Fitting a nanobody to a bacterial peptidoglycan-binding protein

The surface this nanobody covers is mostly helical, a patch of hydrophobic side chains with charged ones, largely acidic, scattered around it. It belongs to a peptidoglycan-binding protein from an Alphaproteobacteria bacterium. Every structure and binding effect described here is a computed estimate, and none has been measured.

The target sequence: MRTDWDKAIEFVLKMEGEYTLDPDDPGGETMYGISKKAYPSINIKSLTIDEAKAIYLRDYWIPCNCDDLPTAFAVCVFDTAVNMGTGKAKRMLQMALDVEVDGIIGSETLSAASRAGRSRVRKYLALRLAEYARIMATNINLLKYSLNWSYRVLHLMDTVN

The starting nanobody: QVQLVESGGGLVQAGGSLRLSCAASGSSFSKYNIGWYRQAPGKQRDFLAVITNKGKAHYADSVKGRFTISRDNAKNTAYLQMNSLKVEDTAVYYCAAIDQQFPPEEYWGQGTQVTVSS

Backbone model:
Amino acid sequence: MRTDWDKAIEFVLKMEGEYTLDPDDPGGETMYGISKKAYPSINIKSLTIDEAKAIYLRDYWIPCNCDDLPTAFAVCVFDTAVNMGTGKAKRMLQMALDVEVDGIIGSETLSAASRAGRSRVRKYLALRLAEYARIMATNINLLKYSLNWSYRVLHLMDTVN
Amino acid sequence: QVQLVESGGGLVQAGGSLRLSCAASGSSFSKYNIGWYRQAPGKQRDFLAVITNKGKAHYADSVKGRFTISRDNAKNTAYLQMNSLKVEDTAVYYCAAIDQQFPPEEYWGQGTQVTVSS
């Protein structure tokens, strides 16, 4: 049986791919999207997919309260947390829901998410695109990723639609 | 702060079952996520299962369908029911309590040996 976690982690792993070492990537070498900068004690080159899934579950899925969110938000928030960090992902959800933006996914945020329709999911993804534009304006070297980032948001919309 | 003690390990024949317990001392057991891990000699510690403070369980693919994690907050105890045991399940089994506050903190038990014979 396919859970929300199964759907979300499958998407992330598809988007992150396997081993890379991009000199322009401030995270350094990565495997399954797990970077040496974020996890300096991990041997990235030998990281298994099961180890990567365990890291994503512990450090992204659970801290973002994704088990308590409706499916579309759970997948969107999880993928955004993987890409931009858990704090931004949670605050962006609160902005999309027009609730207090404090980064704490509590009863007010969860209630708003349960009542929200597709327009709020689209707003979440629009806010994510706006954040990419801000990031590229701050660091022009990242402009080369703009097409990949756009594709990721479009695939995410297809996945949660 | 929390202290954890695992129990229920031992020798079992392949195909058999064991139930591990993770007993917590101290207050606030209900706030922690509880995880089970194992480590075979010469290998890294593997994640097996976690149950969140709201009771949602997640499993590693290698044990899904054979292992079940549960918790009883009234008894300050978490459990790992292990069925259809295989020789490759032989390891020291550890529980961990995970505080989701920032920074997250982990508290570990001492481990209990599980040996599966053919």

Numbering runs sequentially along each chain, with no antibody scheme. At the start, the binder's framework residue F47 rests on target A54 and L57, CDR2 covers target W5, L57, I62, D67 and D68, and CDR3 reaches target R58 and I62. Each round mutates the best design so far, the incumbent, and is judged against it. Mutations always refer to the binder.

Round 1. Do T52V and F102L make a better or a worse binder? Result: a much worse one, by prediction. T52 in CDR2 lies against target I62, while F102 in CDR3 has no steady contact. The variant cannot be placed reliably on the target. Valine keeps threonine's shape but lacks its hydroxyl, which may matter, though either mutation could be responsible.

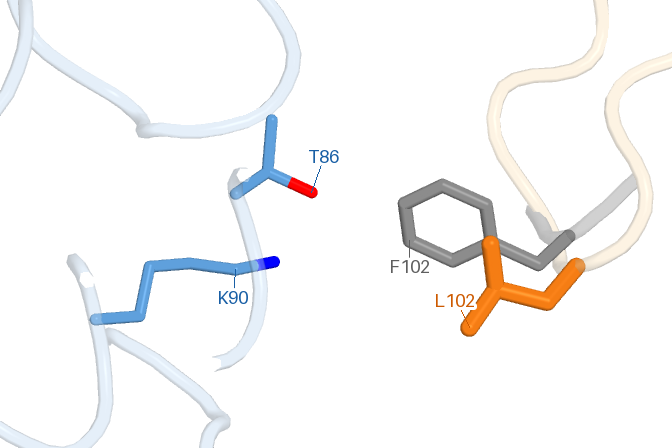
F102L near target T86 and K90, with the old side chain in gray, the new one in orange and target residues in blue. In every panel, a dashed line is a polar contact in that particular model; the text follows the consensus of the predictions, so the two can differ.

Round 2. How do T52D and K56R affect recognition of the target? Result: predicted recognition suffers badly. These CDR2 positions touch target I62 and D67 respectively, and the variant has no dependable docking. Arginine preserves the positive charge, so aspartate beside hydrophobic I62 is the likelier problem.

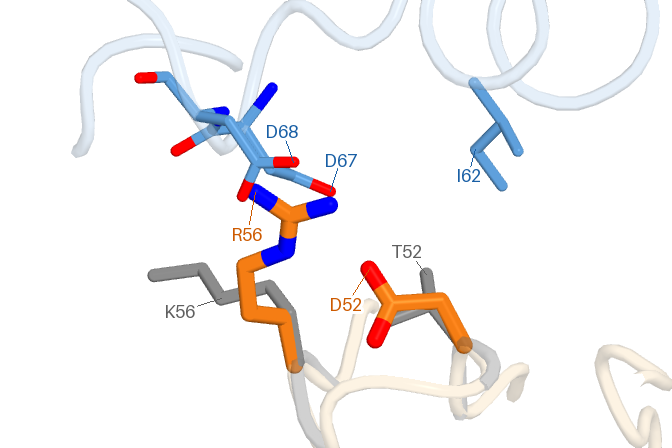
K56R and T52D overlaid on the incumbent's pose, with target I62, D67 and D68.

Round 3. What do H58F and E106F do to binding? Result: they are expected to weaken it greatly. H58 in CDR2 nestles against target W5 and L57 and hydrogen-bonds to D67, while E106 in CDR3 forms a salt bridge with target R58. Phenylalanine can supply neither polar link, and the variant's position becomes uncertain.

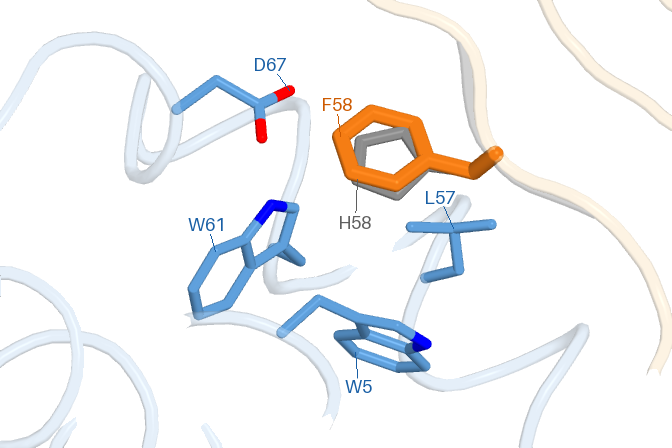
H58F overlaid on the incumbent's pose, with target W5, L57, W61 and D67.

Round 4. What is the outlook for complex formation with V50A? Result: it is predicted to be strongly disfavored. V50 in CDR2 leans on target I62, and with alanine no convincing complex emerges. Removing two methyl groups probably leaves a gap in the hydrophobic contact.

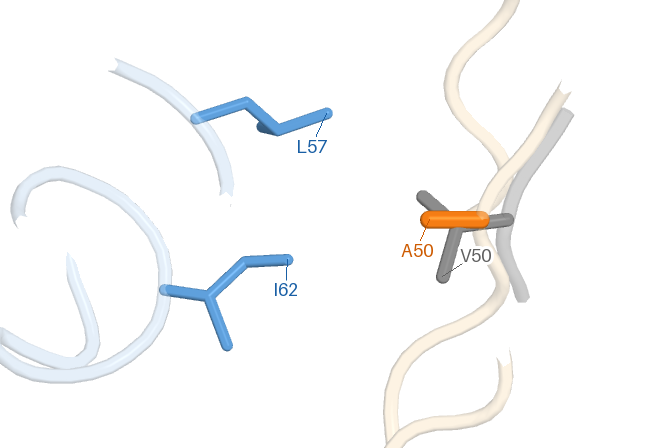
V50A with target L57 and I62.

Round 5. Is the H58N variant a stronger binder? Result: no, it is modelled as far weaker. The histidine's contacts with target W5, L57 and D67 give way to an unsettled arrangement. Asparagine can hydrogen-bond, so polarity alone seems insufficient without the ring's reach and flat face.

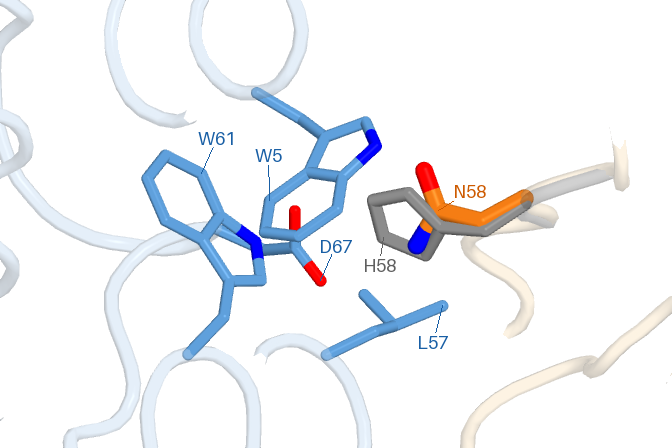
H58N overlaid on the incumbent's pose, with target W5, L57, W61 and D67.

Round 6. Do V50W and E106W turn this into a better or a worse binder? Result: far worse, the prediction says. Large rings replace the valine on target I62 and the glutamate paired with target R58, and no trustworthy binding mode remains. Position 50 may need a snug fit, with tryptophan too big and alanine too small, but E106W clouds that reading.

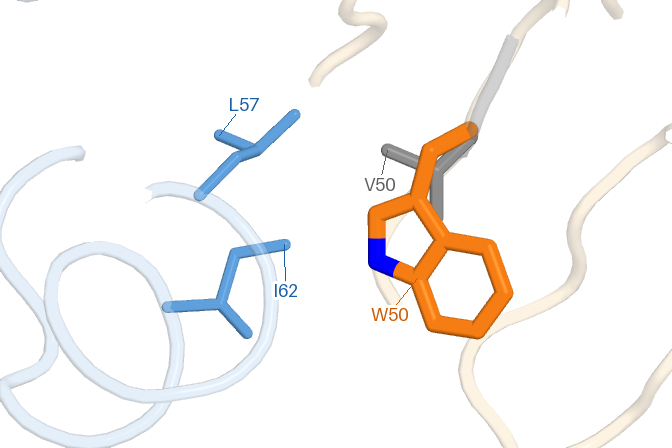
V50W overlaid on the incumbent's pose, with target L57 and I62.

Round 7. What effect do K56F and H58Q have on recognition? Result: computed recognition drops steeply. K56F removes a positive charge beside target D67, and H58Q removes the ring that bonds to the same aspartate. Either could explain why the variant fails to settle on the target.

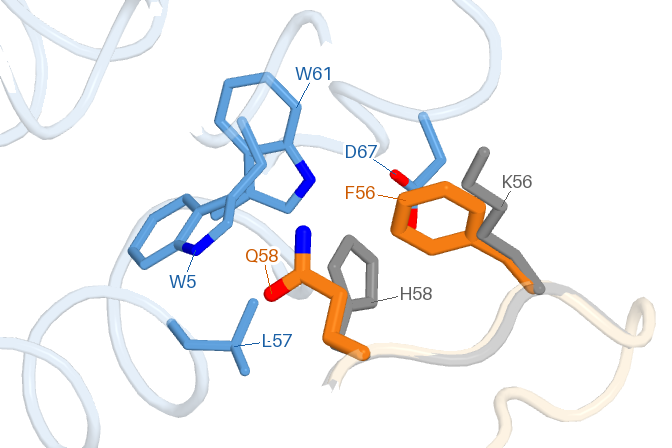
H58Q and K56F overlaid on the incumbent's pose, with target W5, L57, W61 and D67.

Round 8. What does Q100N do to binding? Result: it greatly strengthens predicted binding, and the variant becomes the incumbent. Q100 in CDR3 presses on target I62, whereas the shorter asparagine only grazes I62 and P63. Elsewhere in the loop, F102 now meets target D59, and P104 meets target R58 and D59. The smaller side chain seems to let CDR3 lie closer to the helix.

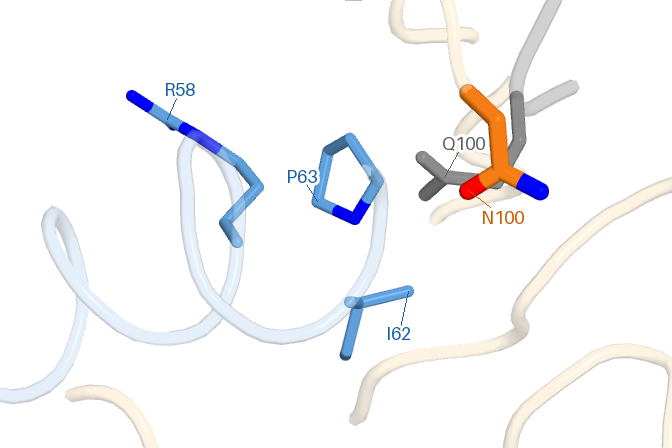
Q100N with target R58, I62 and P63.

Round 9. How should P104G and E105K affect complex formation? Result: it is predicted to be favored, and both are carried forward. Glycine gives up the proline's contacts with target R58 and D59, and position 105 has no steady partner before or after. Binder P103 now settles against target R58, D59 and P63, while F102 leaves target D59 and V50 loses a contact with target L57. Glycine may let CDR3 rearrange, and lysine may suit the acidic surroundings, but their contributions cannot be separated.

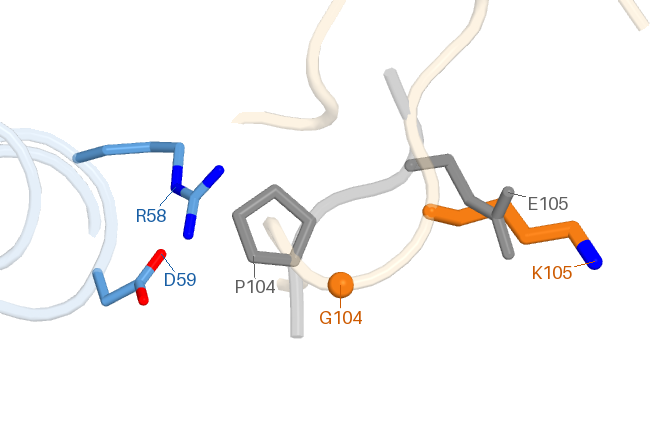
P104G and E105K with target R58 and D59.

Round 10. Is the variant with N100W and Q101L a stronger binder? Result: no, it is expected to be much weaker. In the incumbent, N100 brushes target I62, P63 and N65, and Q101 skims target P63, K90 and G103. With the hydrophobic replacements, the docking becomes unreliable. Crowding by tryptophan would fit the earlier gain from shortening position 100, although leucine may contribute.

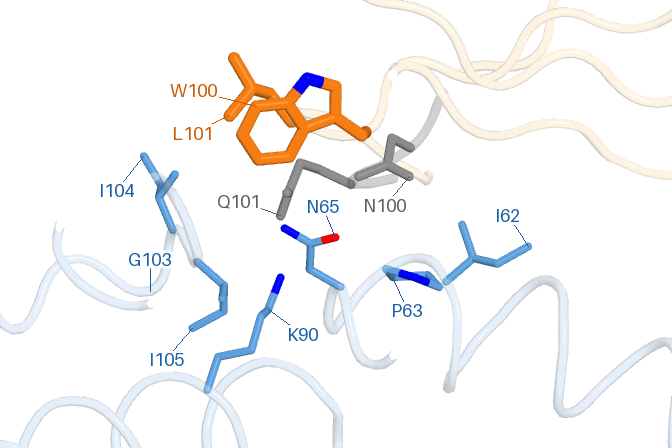
N100W and Q101L with nearby target residues, including I62, P63, N65 and K90.

Round 11. Do K54R and E106L make the binder better or worse? Result: better, by prediction, and the pair joins the incumbent. In CDR2, arginine keeps the lysine's salt bridge to target D68 and also lies snugly against that residue. Leucine trades the salt bridge with target R58 for close contact, plausibly along the arginine's hydrocarbon stem. That charge pair appears dispensable, though neither mutation can claim the gain alone.

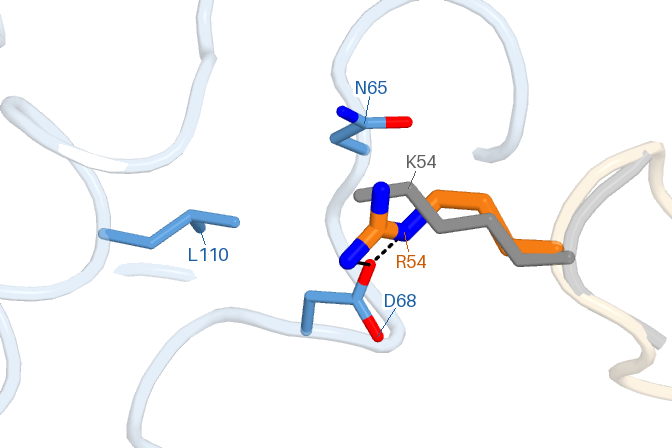
K54R with target N65, D68 and L110.

Round 12. How well is the target recognized with R54F and P103L? Result: modelled recognition suffers severely. Phenylalanine cannot form the salt bridge to target D68. Leucine replaces a rigid proline that sits against target R58, D59 and P63 and hydrogen-bonds to R58 through its backbone. Both loops are altered at once, and no reliable placement is found.

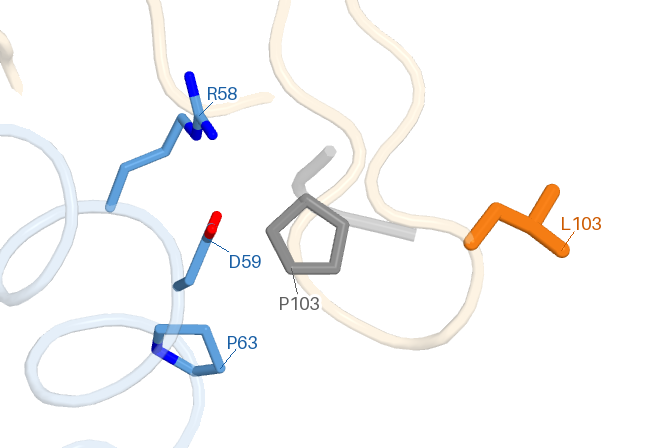
P103L overlaid on the incumbent's pose, with target R58, D59 and P63.

Round 13. What does Q101D do to binding? Result: nothing notable, as predicted binding holds steady and the incumbent stays. Neither glutamine nor aspartate keeps a steady contact with the target here, which probably explains why the new charge matters so little.

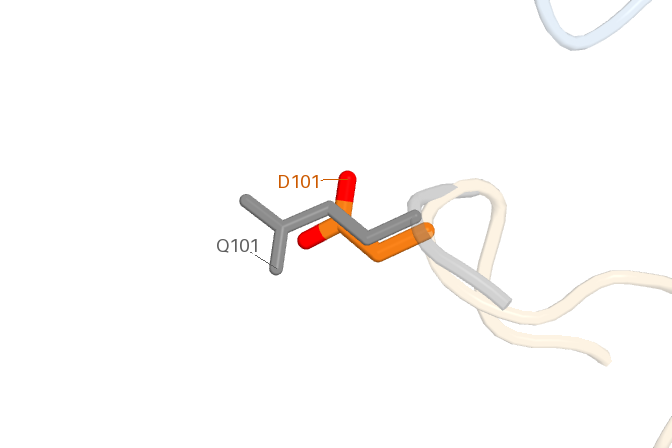
Q101D, with no target residue close enough to be drawn.

Round 14. What is the forecast for complex formation with H58L? Result: it is predicted to be heavily disfavored. Leucine might suit target W5 and L57, but it cannot hydrogen-bond to D67, and the variant's position is left in doubt. Taken with the phenylalanine, asparagine and glutamine variants, this suggests the site needs ring shape and polarity together.

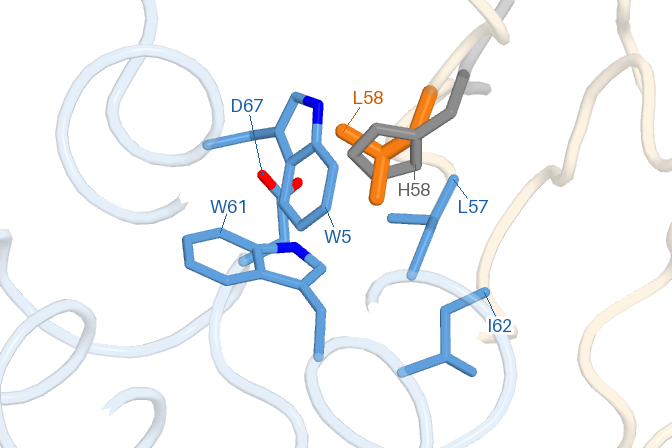
H58L with target W5, L57, W61, I62 and D67.

Round 15. Is the variant with T52L and R54Q a stronger binder? Result: no, it is computed to be far weaker. Leucine adds bulk where threonine touches target I62, and glutamine removes the charge facing target D68. No credible complex is obtained, and either change could be the cause.

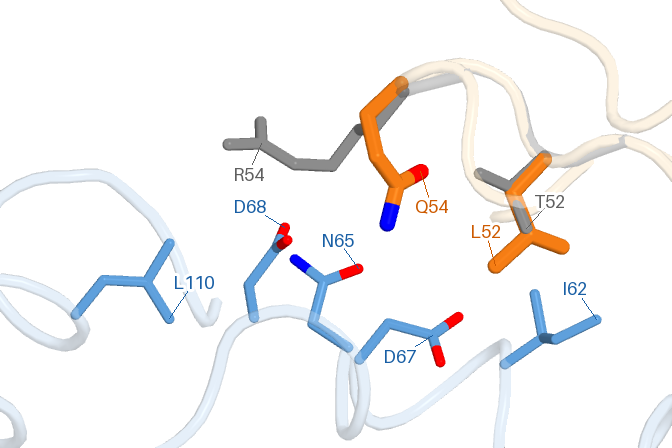
R54Q and T52L overlaid on the incumbent's pose, with target residues including I62, D67 and D68.

Round 16. Do K56R and L106M give a better or a worse binder? Result: neither, since predicted binding stays comparable, and the incumbent is kept. Arginine retains the contact with target D67 and adds a salt bridge to D68, while methionine takes leucine's place against target R58. The added bridge brings no net gain. Tolerance of K56R here also points to T52D as the trouble in round 2, although the background differs.

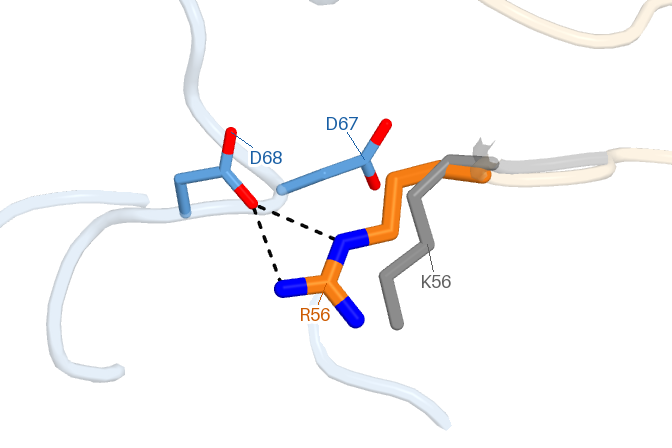
K56R with target D67 and D68.

Round 17. What happens to recognition with R54P? Result: predicted recognition falls sharply. Arginine's close contact and salt bridge with target D68 disappear, and proline makes no lasting contact in their place. It may also distort CDR2, but lost positive charge is the feature shared with the phenylalanine and glutamine variants.

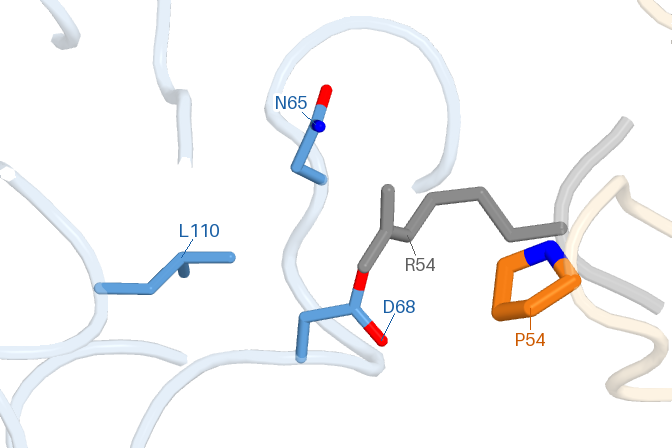
R54P with target N65, D68 and L110.

The best design overall comes from round 11 and carries K54R, Q100N, P104G, E105K and E106L. It is predicted to bind far better than the starting nanobody, with a confidently modelled interface.

Its sequence: QVQLVESGGGLVQAGGSLRLSCAASGSSFSKYNIGWYRQAPGKQRDFLAVITNRGKAHYADSVKGRFTISRDNAKNTAYLQMNSLKVEDTAVYYCAAIDNQFPGKLYWGQGTQVTVSS

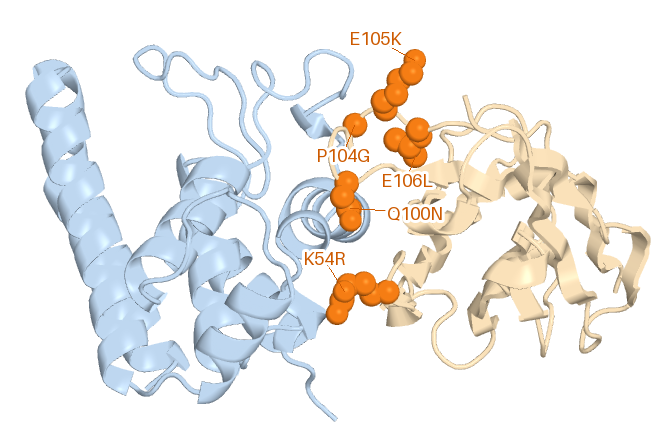
The whole final complex, with the target in pale blue, the binder in pale orange and side chains that differ from the start as orange spheres.

So what does this target want? The predictions favor a closely fitted CDR2, with valine at 50 and threonine at 52 against target I62, and histidine at 58 spanning target W5, L57 and D67. They favor positive side chains facing target D67 and D68, with arginine at 54 and lysine or arginine at 56. In the framework, F47 covers target A54 and L57 and D61 pairs with target K53, though neither is tested.

In CDR3, the predictions favor a short asparagine at 100 beside target P63, proline at 103 against target R58, D59 and P63, and leucine or methionine at 106, which joins binder I98 on target R58. Glycine at 104 and lysine at 105 help as a pair, and position 101 tolerates aspartate.

The changes to avoid, on these predictions, are shrinking V50, replacing H58 and removing the positive charge at 54. Substitutions at 52 and 103, and large aromatics at 50, 56, 100 and 106, also look risky, though each is seen only alongside another mutation.